Nanobody design against a DUF1150 domain-containing protein

The target is a DUF1150 domain-containing protein from Pseudomonadota, or possibly one domain of it. Its site is a largely hydrophobic strand, flanked by a helix on one side and a short helix and loop on the other.

Target sequence: MLNDENTPRFDAEPIVYIRHLGADEVQDLVPANALEGIGRPEDLFIVSSADGQQLAIVEGRDAAFAAARLHDLTPVSVH

Starting nanobody: EVQLVESGGGLVQPGGSLRLSCAASGFTSGIYAMAWFRQAPGKEREFVAESSRGGRTDYGASVVGRFTMSRDDSKNTVYLQMNSLRAEDTAVYYCAARLSIIPLGEYDYWGQGTLVTVSS

Structure prediction before any mutation:
């Protein structure tokens, strides 16, 4: 039938993980110039791919979920 | 859901000025940055300007010094003051918004556009 040793897995799911950033993470992950104008720096969320890549950082949980859905991704809340 | 409505486009002579407005409505508390793009017939869409929260403003090289972007946070509205207009500024001008501080890529929301024609 087929030589399937190199057949790709279906591992591309449209799921992204949304979690809250702690204060130390904000300092490490968010450039200082991007923090200007942020009303609640304690309310930042990271959007990550299923394989752990950082895709975006967004202020507010609702905004993070909205951004993911607008790019045809399925957001799931994590800690 | 965010809706963006541009206004202020029209016909203007070379050397003239025009002010565009873009009002955001809906879930506007999540908007981090708003921007202007333009697209002339037969050309790719071109970045014009962006204003993010905190007052940072960036301009495309073709418009720096002639266009000024500003914002009124109380009205969720941004403006593009276009001075010293040239024929090559003729385009449909689009408003865009992004929710992310560190972006996913393209902007999240787009308006329908407003036409600016610079012609004698």
């Amino acid at each position: 039938m087929l030589n399937d040793e190199n057949t790709p897995r279906f591992d591309a799911e449209p799921i992204v993980y949304i979690r809250h950033l702690g204060a130390d993470e904000v300092q490490d992950l968010v450039p200082a110039n991007a923090l200007e104008g942020i009303g609640r720096p304690e309310d930042l969320f990271i959007v990550s791919s299923a394989d752990g890549q950082q895709l975006a950082i967004v202020e507010g949980r609702d905004a993070a979920f909205a951004a993911a859905r607008l790019h045809d991704l399925t957001p799931v809340s994590v800690h | 859901e965010v809706q963006l409505v541009e206004s202020g486009g029209g016909l203007v002579q070379p050397g003239g000025s025009l002010r565009l407005s873009c009002a955001a409505s809906g879930f506007t508390s999540g908007i981090y940055a708003m921007a202007w793009f333009r697209q002339a017939p037969g050309k790719e869409r071109e970045f014009v300007a962006e204003s993010s929260r905190g007052g940072r403003t960036d301009y495309g090289a073709s418009v720096v010094g002639r266009f000024t972007m500003s914002r009124d946070d109380s009205k969720n509205t941004v403006y593009l003051q276009m001075n010293s207009l040239r024929a090559e500024d003729t385009a449909v001008y689009y408003c865009a918004a992004r929710l992310s501080i560190i972006p996913l890529g393209e902007y999240d929301y787009w308006g329908q556009g407003t036409l600016v024609t610079v012609s004698s």

All structures and binding effects here are computed, and none has been measured. Numbering is sequential along each chain and follows no antibody scheme.

At the start, the binder's CDR3 residues Ile101 and Ile102 form backbone hydrogen bonds with Ile57 in the target strand, while Leu99, Leu104, Asp108 and Tyr109 meet the helix. Across the site, binder Tyr32 hydrogen-bonds to the backbone of target Ala34, and binder Arg53 forms a salt bridge with Glu59. Each variant is made from, and compared with, the best design so far, called the template. All edits are in the binder.

The first variant, p.Tyr32Leu with p.Ile101Val, is inferior by the score. No reliable binding pose emerges. Leucine cannot make tyrosine's hydrogen bond to target Ala34, which may contribute.

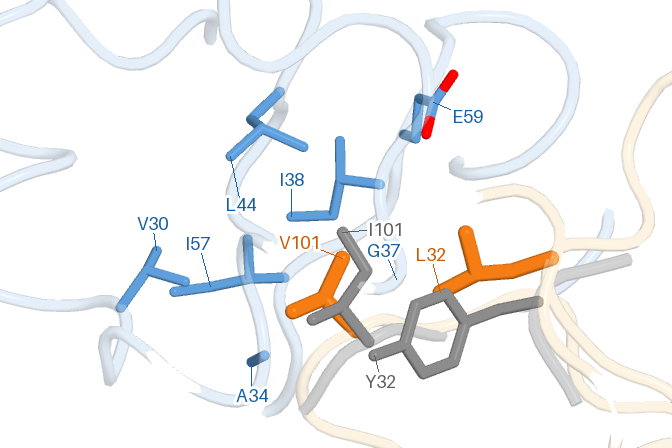
Edits p.Tyr32Leu and p.Ile101Val near target Ala34, Ile38 and Ile57, with old side chains gray, new ones orange and target residues blue. Only one of the repeated predictions is pictured each time, with dashes for its possible hydrogen bonds; only those that persist from model to model count as bonds in the text.

Pairing p.Tyr32Arg with p.Arg53Ser is predicted to destabilize the complex. The binder's placement is again uncertain, perhaps because its polar links to target Ala34 and Glu59 are disturbed together.

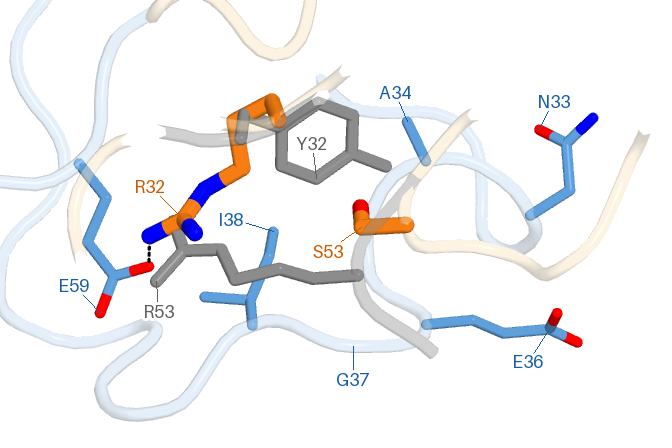
Edits p.Tyr32Arg and p.Arg53Ser near target Ala34, Gly37 and Glu59.

With p.Gly30Met, p.Ile101Val and p.Leu104Thr, the modelled interaction gets stronger, and this becomes the template. Met30 reaches target Ala63, where glycine had no lasting contact. Val101 keeps the backbone bond to target Ile57 and packs against it and Ile38. Thr104 retains only target Ala56 from leucine's broad footprint, and binder Phe27 and Leu99 give up some helix packing. Methionine may compensate, though its share cannot be separated.

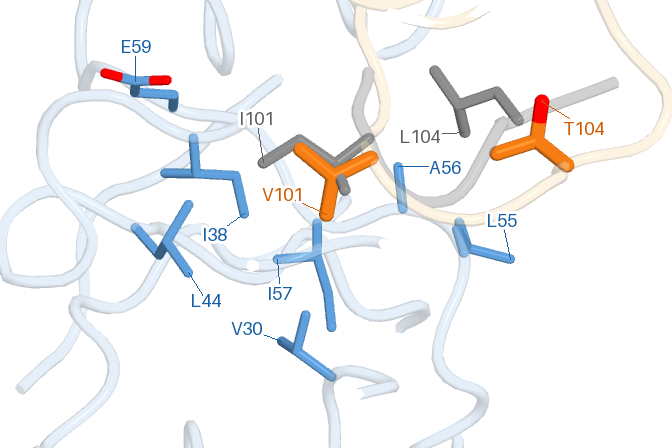
Edits p.Ile101Val and p.Leu104Thr near target Ile38, Ala56 and Ile57.

The single edit p.Tyr109Met is superior by the score and is kept. Both side chains rest on target Leu70, so the contacts do not explain the gain. Flexible methionine may simply fit the leucine better than a rigid ring does.

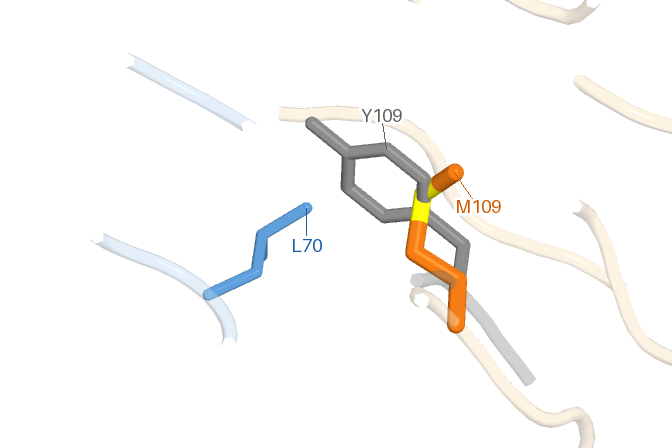
Edit p.Tyr109Met beside target Leu70.

In CDR2, p.Arg56Thr leaves the score essentially unchanged and is not adopted. Either residue only grazes target Asn33, consistent with a peripheral role in this template.

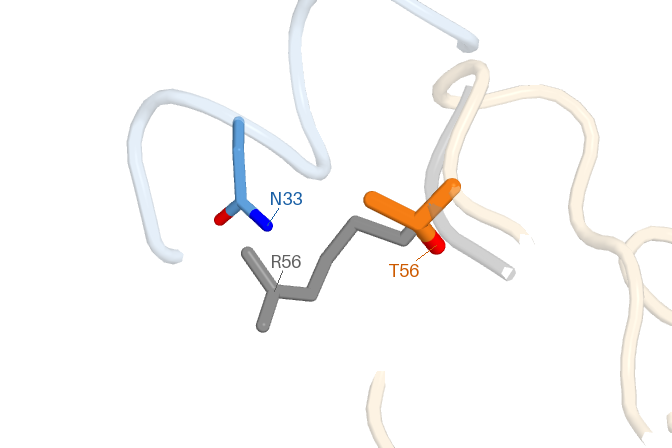
Edit p.Arg56Thr beside target Asn33.

Combining p.Ser52Arg with the reversion p.Val101Ile is predicted to stabilize the complex, and both are carried forward. Arg52 hydrogen-bonds to the backbone of target Asn33, whereas serine had no consistent partner. Ile101 packs against target Ala34 and Ile38 and keeps its strand bond, although binder Ser100 loses its hold on the strand. The longer reach of either new side chain could account for the gain.

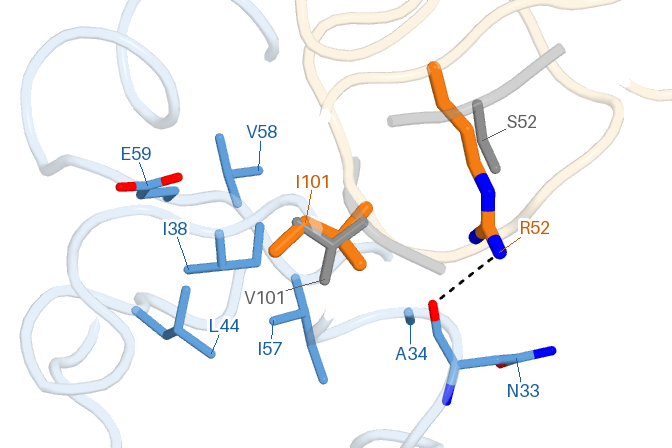
Edits p.Ser52Arg and p.Val101Ile near target Asn33, Ala34 and Ile38.

With p.Asp108Tyr, the modelled interaction gets much weaker. Aspartate lies against target Leu70 and hydrogen-bonds to His71, while tyrosine merely brushes the histidine. New contacts elsewhere, including a salt bridge from binder Arg52 to target Glu36, do not compensate. A short hydrogen-bond acceptor appears to suit this end of the helix.

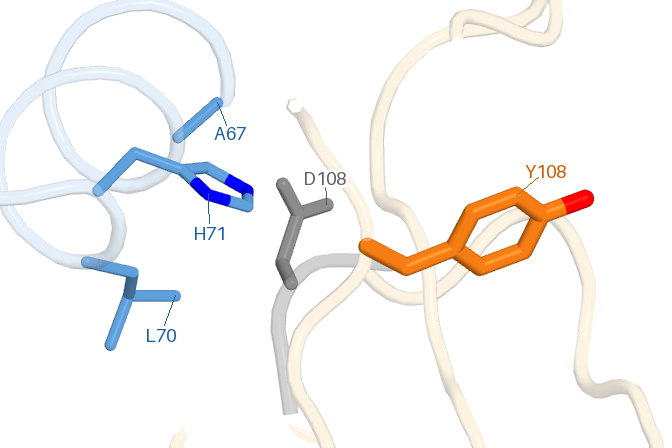
Edit p.Asp108Tyr near target Leu70 and His71.

The variant carrying p.Gly54Ile, p.Ile102Glu and p.Tyr107Leu is far inferior by the score. It cannot be placed with confidence. In the template, Ile102 sits against target Val30 and Ile57, a nonpolar patch where burying a carboxylate should be costly. Binder Gly54 and Tyr107 make only glancing contacts, but their replacements may also matter.

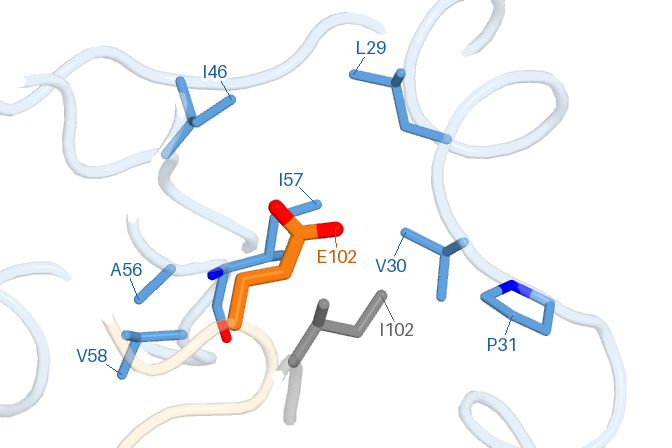
Edit p.Ile102Glu, laid onto the template's pose, near target Val30, Pro31 and Ile57.

Together, p.Leu99Trp and p.Ile102Phe are predicted to destabilize the complex severely. Trp99 still lies on the target helix, trading Ala66 for Ala63, and Phe102 keeps the strand bond while exchanging target Val30 for Pro31 and Ala34. Binder Arg53 and Ile101 lose packing on Gly37 and Ala34, respectively. The rings may displace their neighbours, though the contacts hardly explain so large a drop.

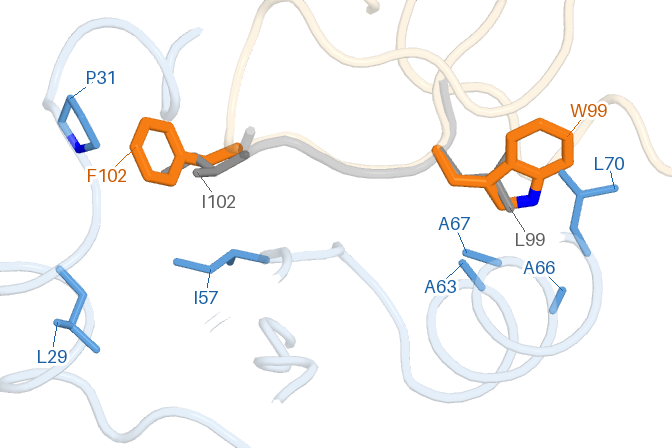
Edits p.Leu99Trp and p.Ile102Phe near target Pro31, Ile57 and Ala67.

For p.Tyr32Ala, p.Ser100Gly and p.Met109Val, the result is far inferior by the score, with no dependable pose. Alanine cannot supply the side-chain bond to target Ala34, valine may fall short of Leu70, and glycine could loosen CDR3. Any of these might be responsible.

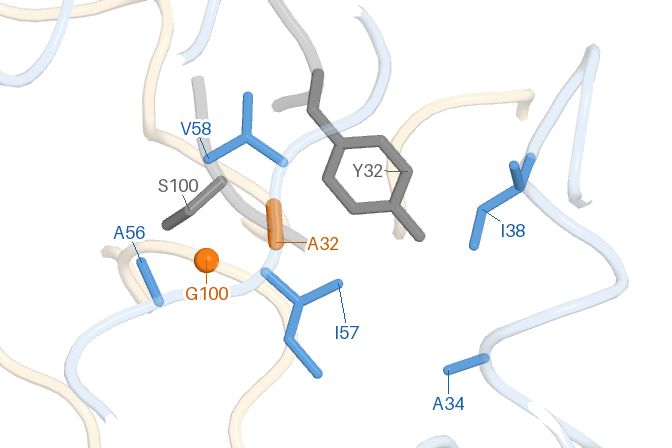
Edits p.Tyr32Ala and p.Ser100Gly near target Ala34, Ala56 and Ile57.

Introducing p.Phe27Asp and p.Gly105Ala makes the modelled interaction stronger, giving a new template. Neither new residue holds a steady contact, and phenylalanine's packing on target Ala66 and Leu70 is gone. Elsewhere, binder Met30 picks up Ala66, Ser100 meets Ala56 and Arg56 forms a salt bridge with target Glu36, while Ile102 loses its strand bond. The benefit seems indirect, perhaps arising from how the loops settle.

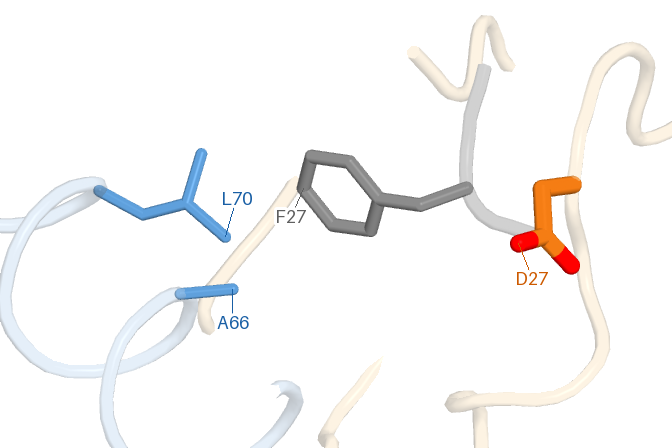
Edit p.Phe27Asp near target Ala66 and Leu70.

The pair p.Arg52Gln and p.Ile102Tyr is predicted to destabilize the complex greatly. Gln52 loses what had become a faint touch on target Asn33. Tyr102 regains the backbone bond to target Ile57, but packs against Pro31 instead of Ala56 and Ile57, and binder Ser100 lets go of the strand. A ring may fit poorly here, although the edit is not tested alone.

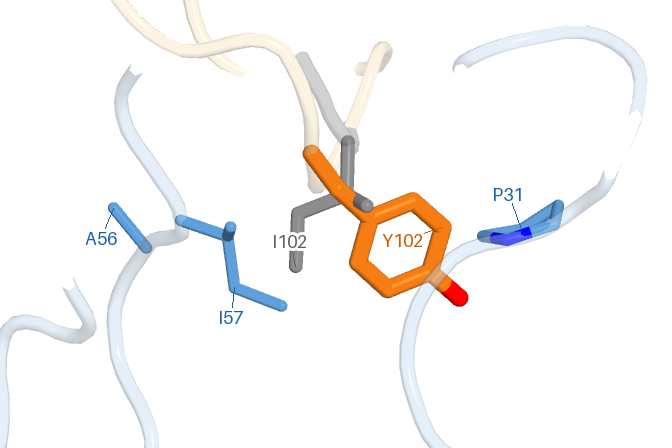
Edit p.Ile102Tyr near target Pro31, Ala56 and Ile57.

With p.Tyr32Phe and p.Gly54Ala, the modelled interaction gets weaker. Phe32 packs against target Gly37 and Ile38 but loses the bond to Ala34, and Ala54 now touches target Glu36. The missing hydroxyl, the added methyl group or both could be the cause.

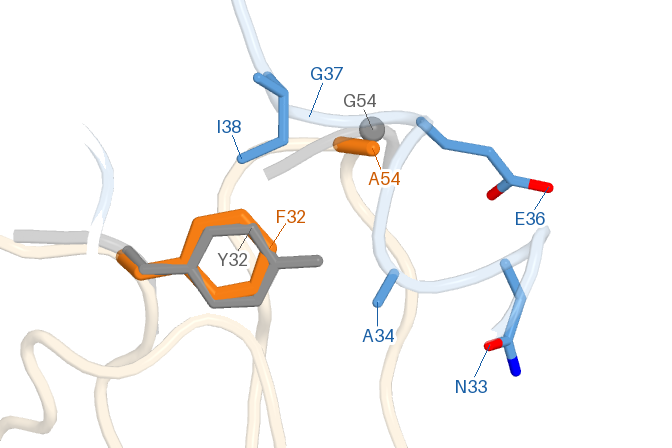
Edits p.Tyr32Phe and p.Gly54Ala near target Ala34, Glu36 and Ile38.

On its own, p.Gly54Ile is far inferior by the score. Isoleucine presses on target Glu36 and Gly37, which glycine only skims, and the salt bridge from binder Arg56 to Glu36 disappears, as does Thr104's contact with target Ala56. Bulk here probably crowds the target loop, so extra contact need not mean a better fit.

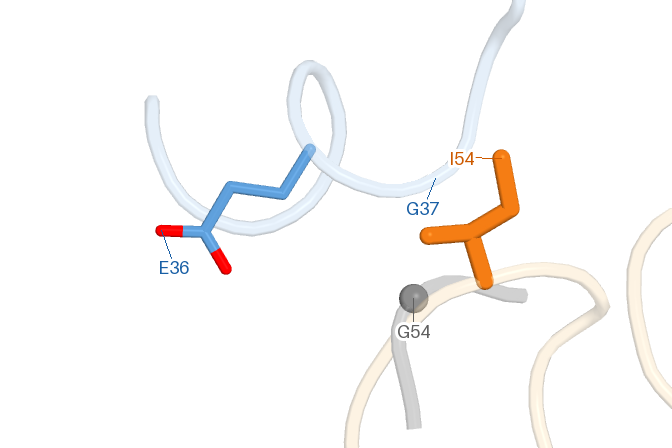
Edit p.Gly54Ile beside target Glu36 and Gly37.

Combining p.Arg56His, p.Leu99Tyr and p.Ser100Val makes the modelled interaction much weaker. His56 loses the salt bridge to target Glu36, and Val100 lacks serine's hydrogen bond to the Ile57 backbone. Tyr99 covers more of the helix, but binder Ile101 shifts its packing from target Leu44 and Ile57 to Val58 and Glu59. The lost polar links and this shift may outweigh the added coverage.

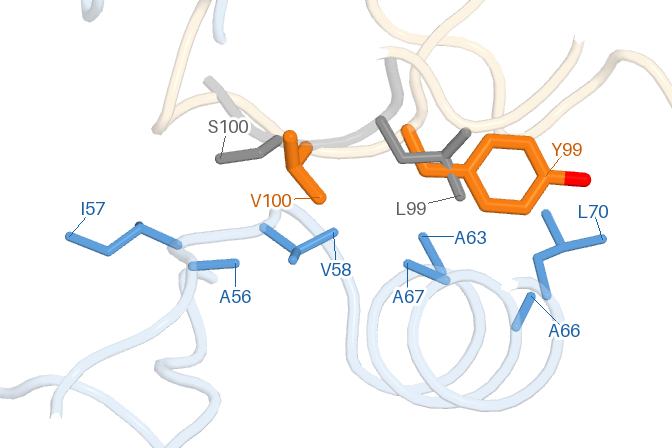
Edits p.Leu99Tyr and p.Ser100Val near target Ile57, Val58 and Ala67.

The variant with p.Tyr32Leu and p.Asp108Tyr is predicted to destabilize the complex sharply. No convincing pose is found, plausibly because the residues bonding to target Ala34 and His71, on opposite sides of the site, are both replaced.

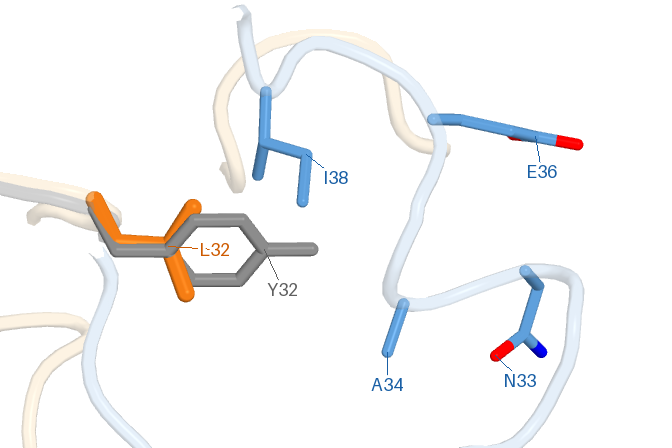
Edit p.Tyr32Leu, laid onto the template's pose, near target Ala34 and Ile38.

The best design carries p.Phe27Asp, p.Gly30Met, p.Ser52Arg, p.Leu104Thr, p.Gly105Ala and p.Tyr109Met. It is far superior to the start by the score, and its interface is predicted with confidence.

Final nanobody: EVQLVESGGGLVQPGGSLRLSCAASGDTSMIYAMAWFRQAPGKEREFVAESRRGGRTDYGASVVGRFTMSRDDSKNTVYLQMNSLRAEDTAVYYCAARLSIIPTAEYDMWGQGTLVTVSS

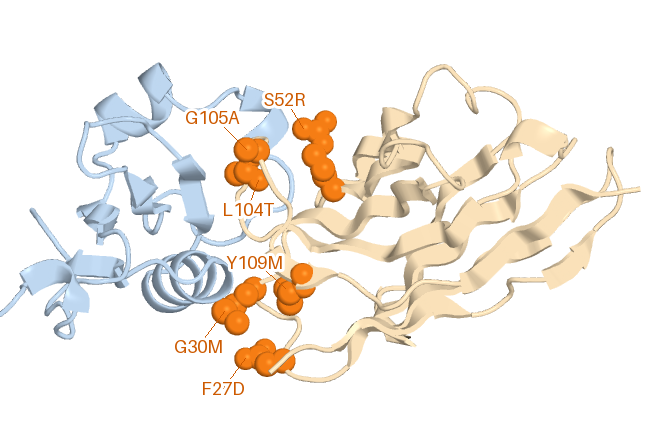
The final complex, with the target pale blue, the binder pale orange and side chains that differ from the start as orange spheres.

The predictions favor a binder that lays CDR3 along the target strand, with Ser100 and the backbone of Ile101 hydrogen-bonded to target Ile57 and Thr104 against Ala56. Aliphatic side chains suit this core: leucine at 99, isoleucine or valine at 101, and isoleucine at 102. Methionines at binder positions 30 and 109 cover the helix. Around the edge, the favored polar links run from binder Tyr32 to the target Ala34 backbone, Asp108 to His71 and Arg53 to Glu59, with Arg56 to Glu36 depending on the template.

The clearest things to avoid are bulk in place of binder Gly54 and tyrosine in place of Asp108, each tested alone. Replacing Tyr32, placing rings at 99 or 102, and putting a negative charge at 102 are also disfavored in the predictions, though that evidence comes only from combined edits.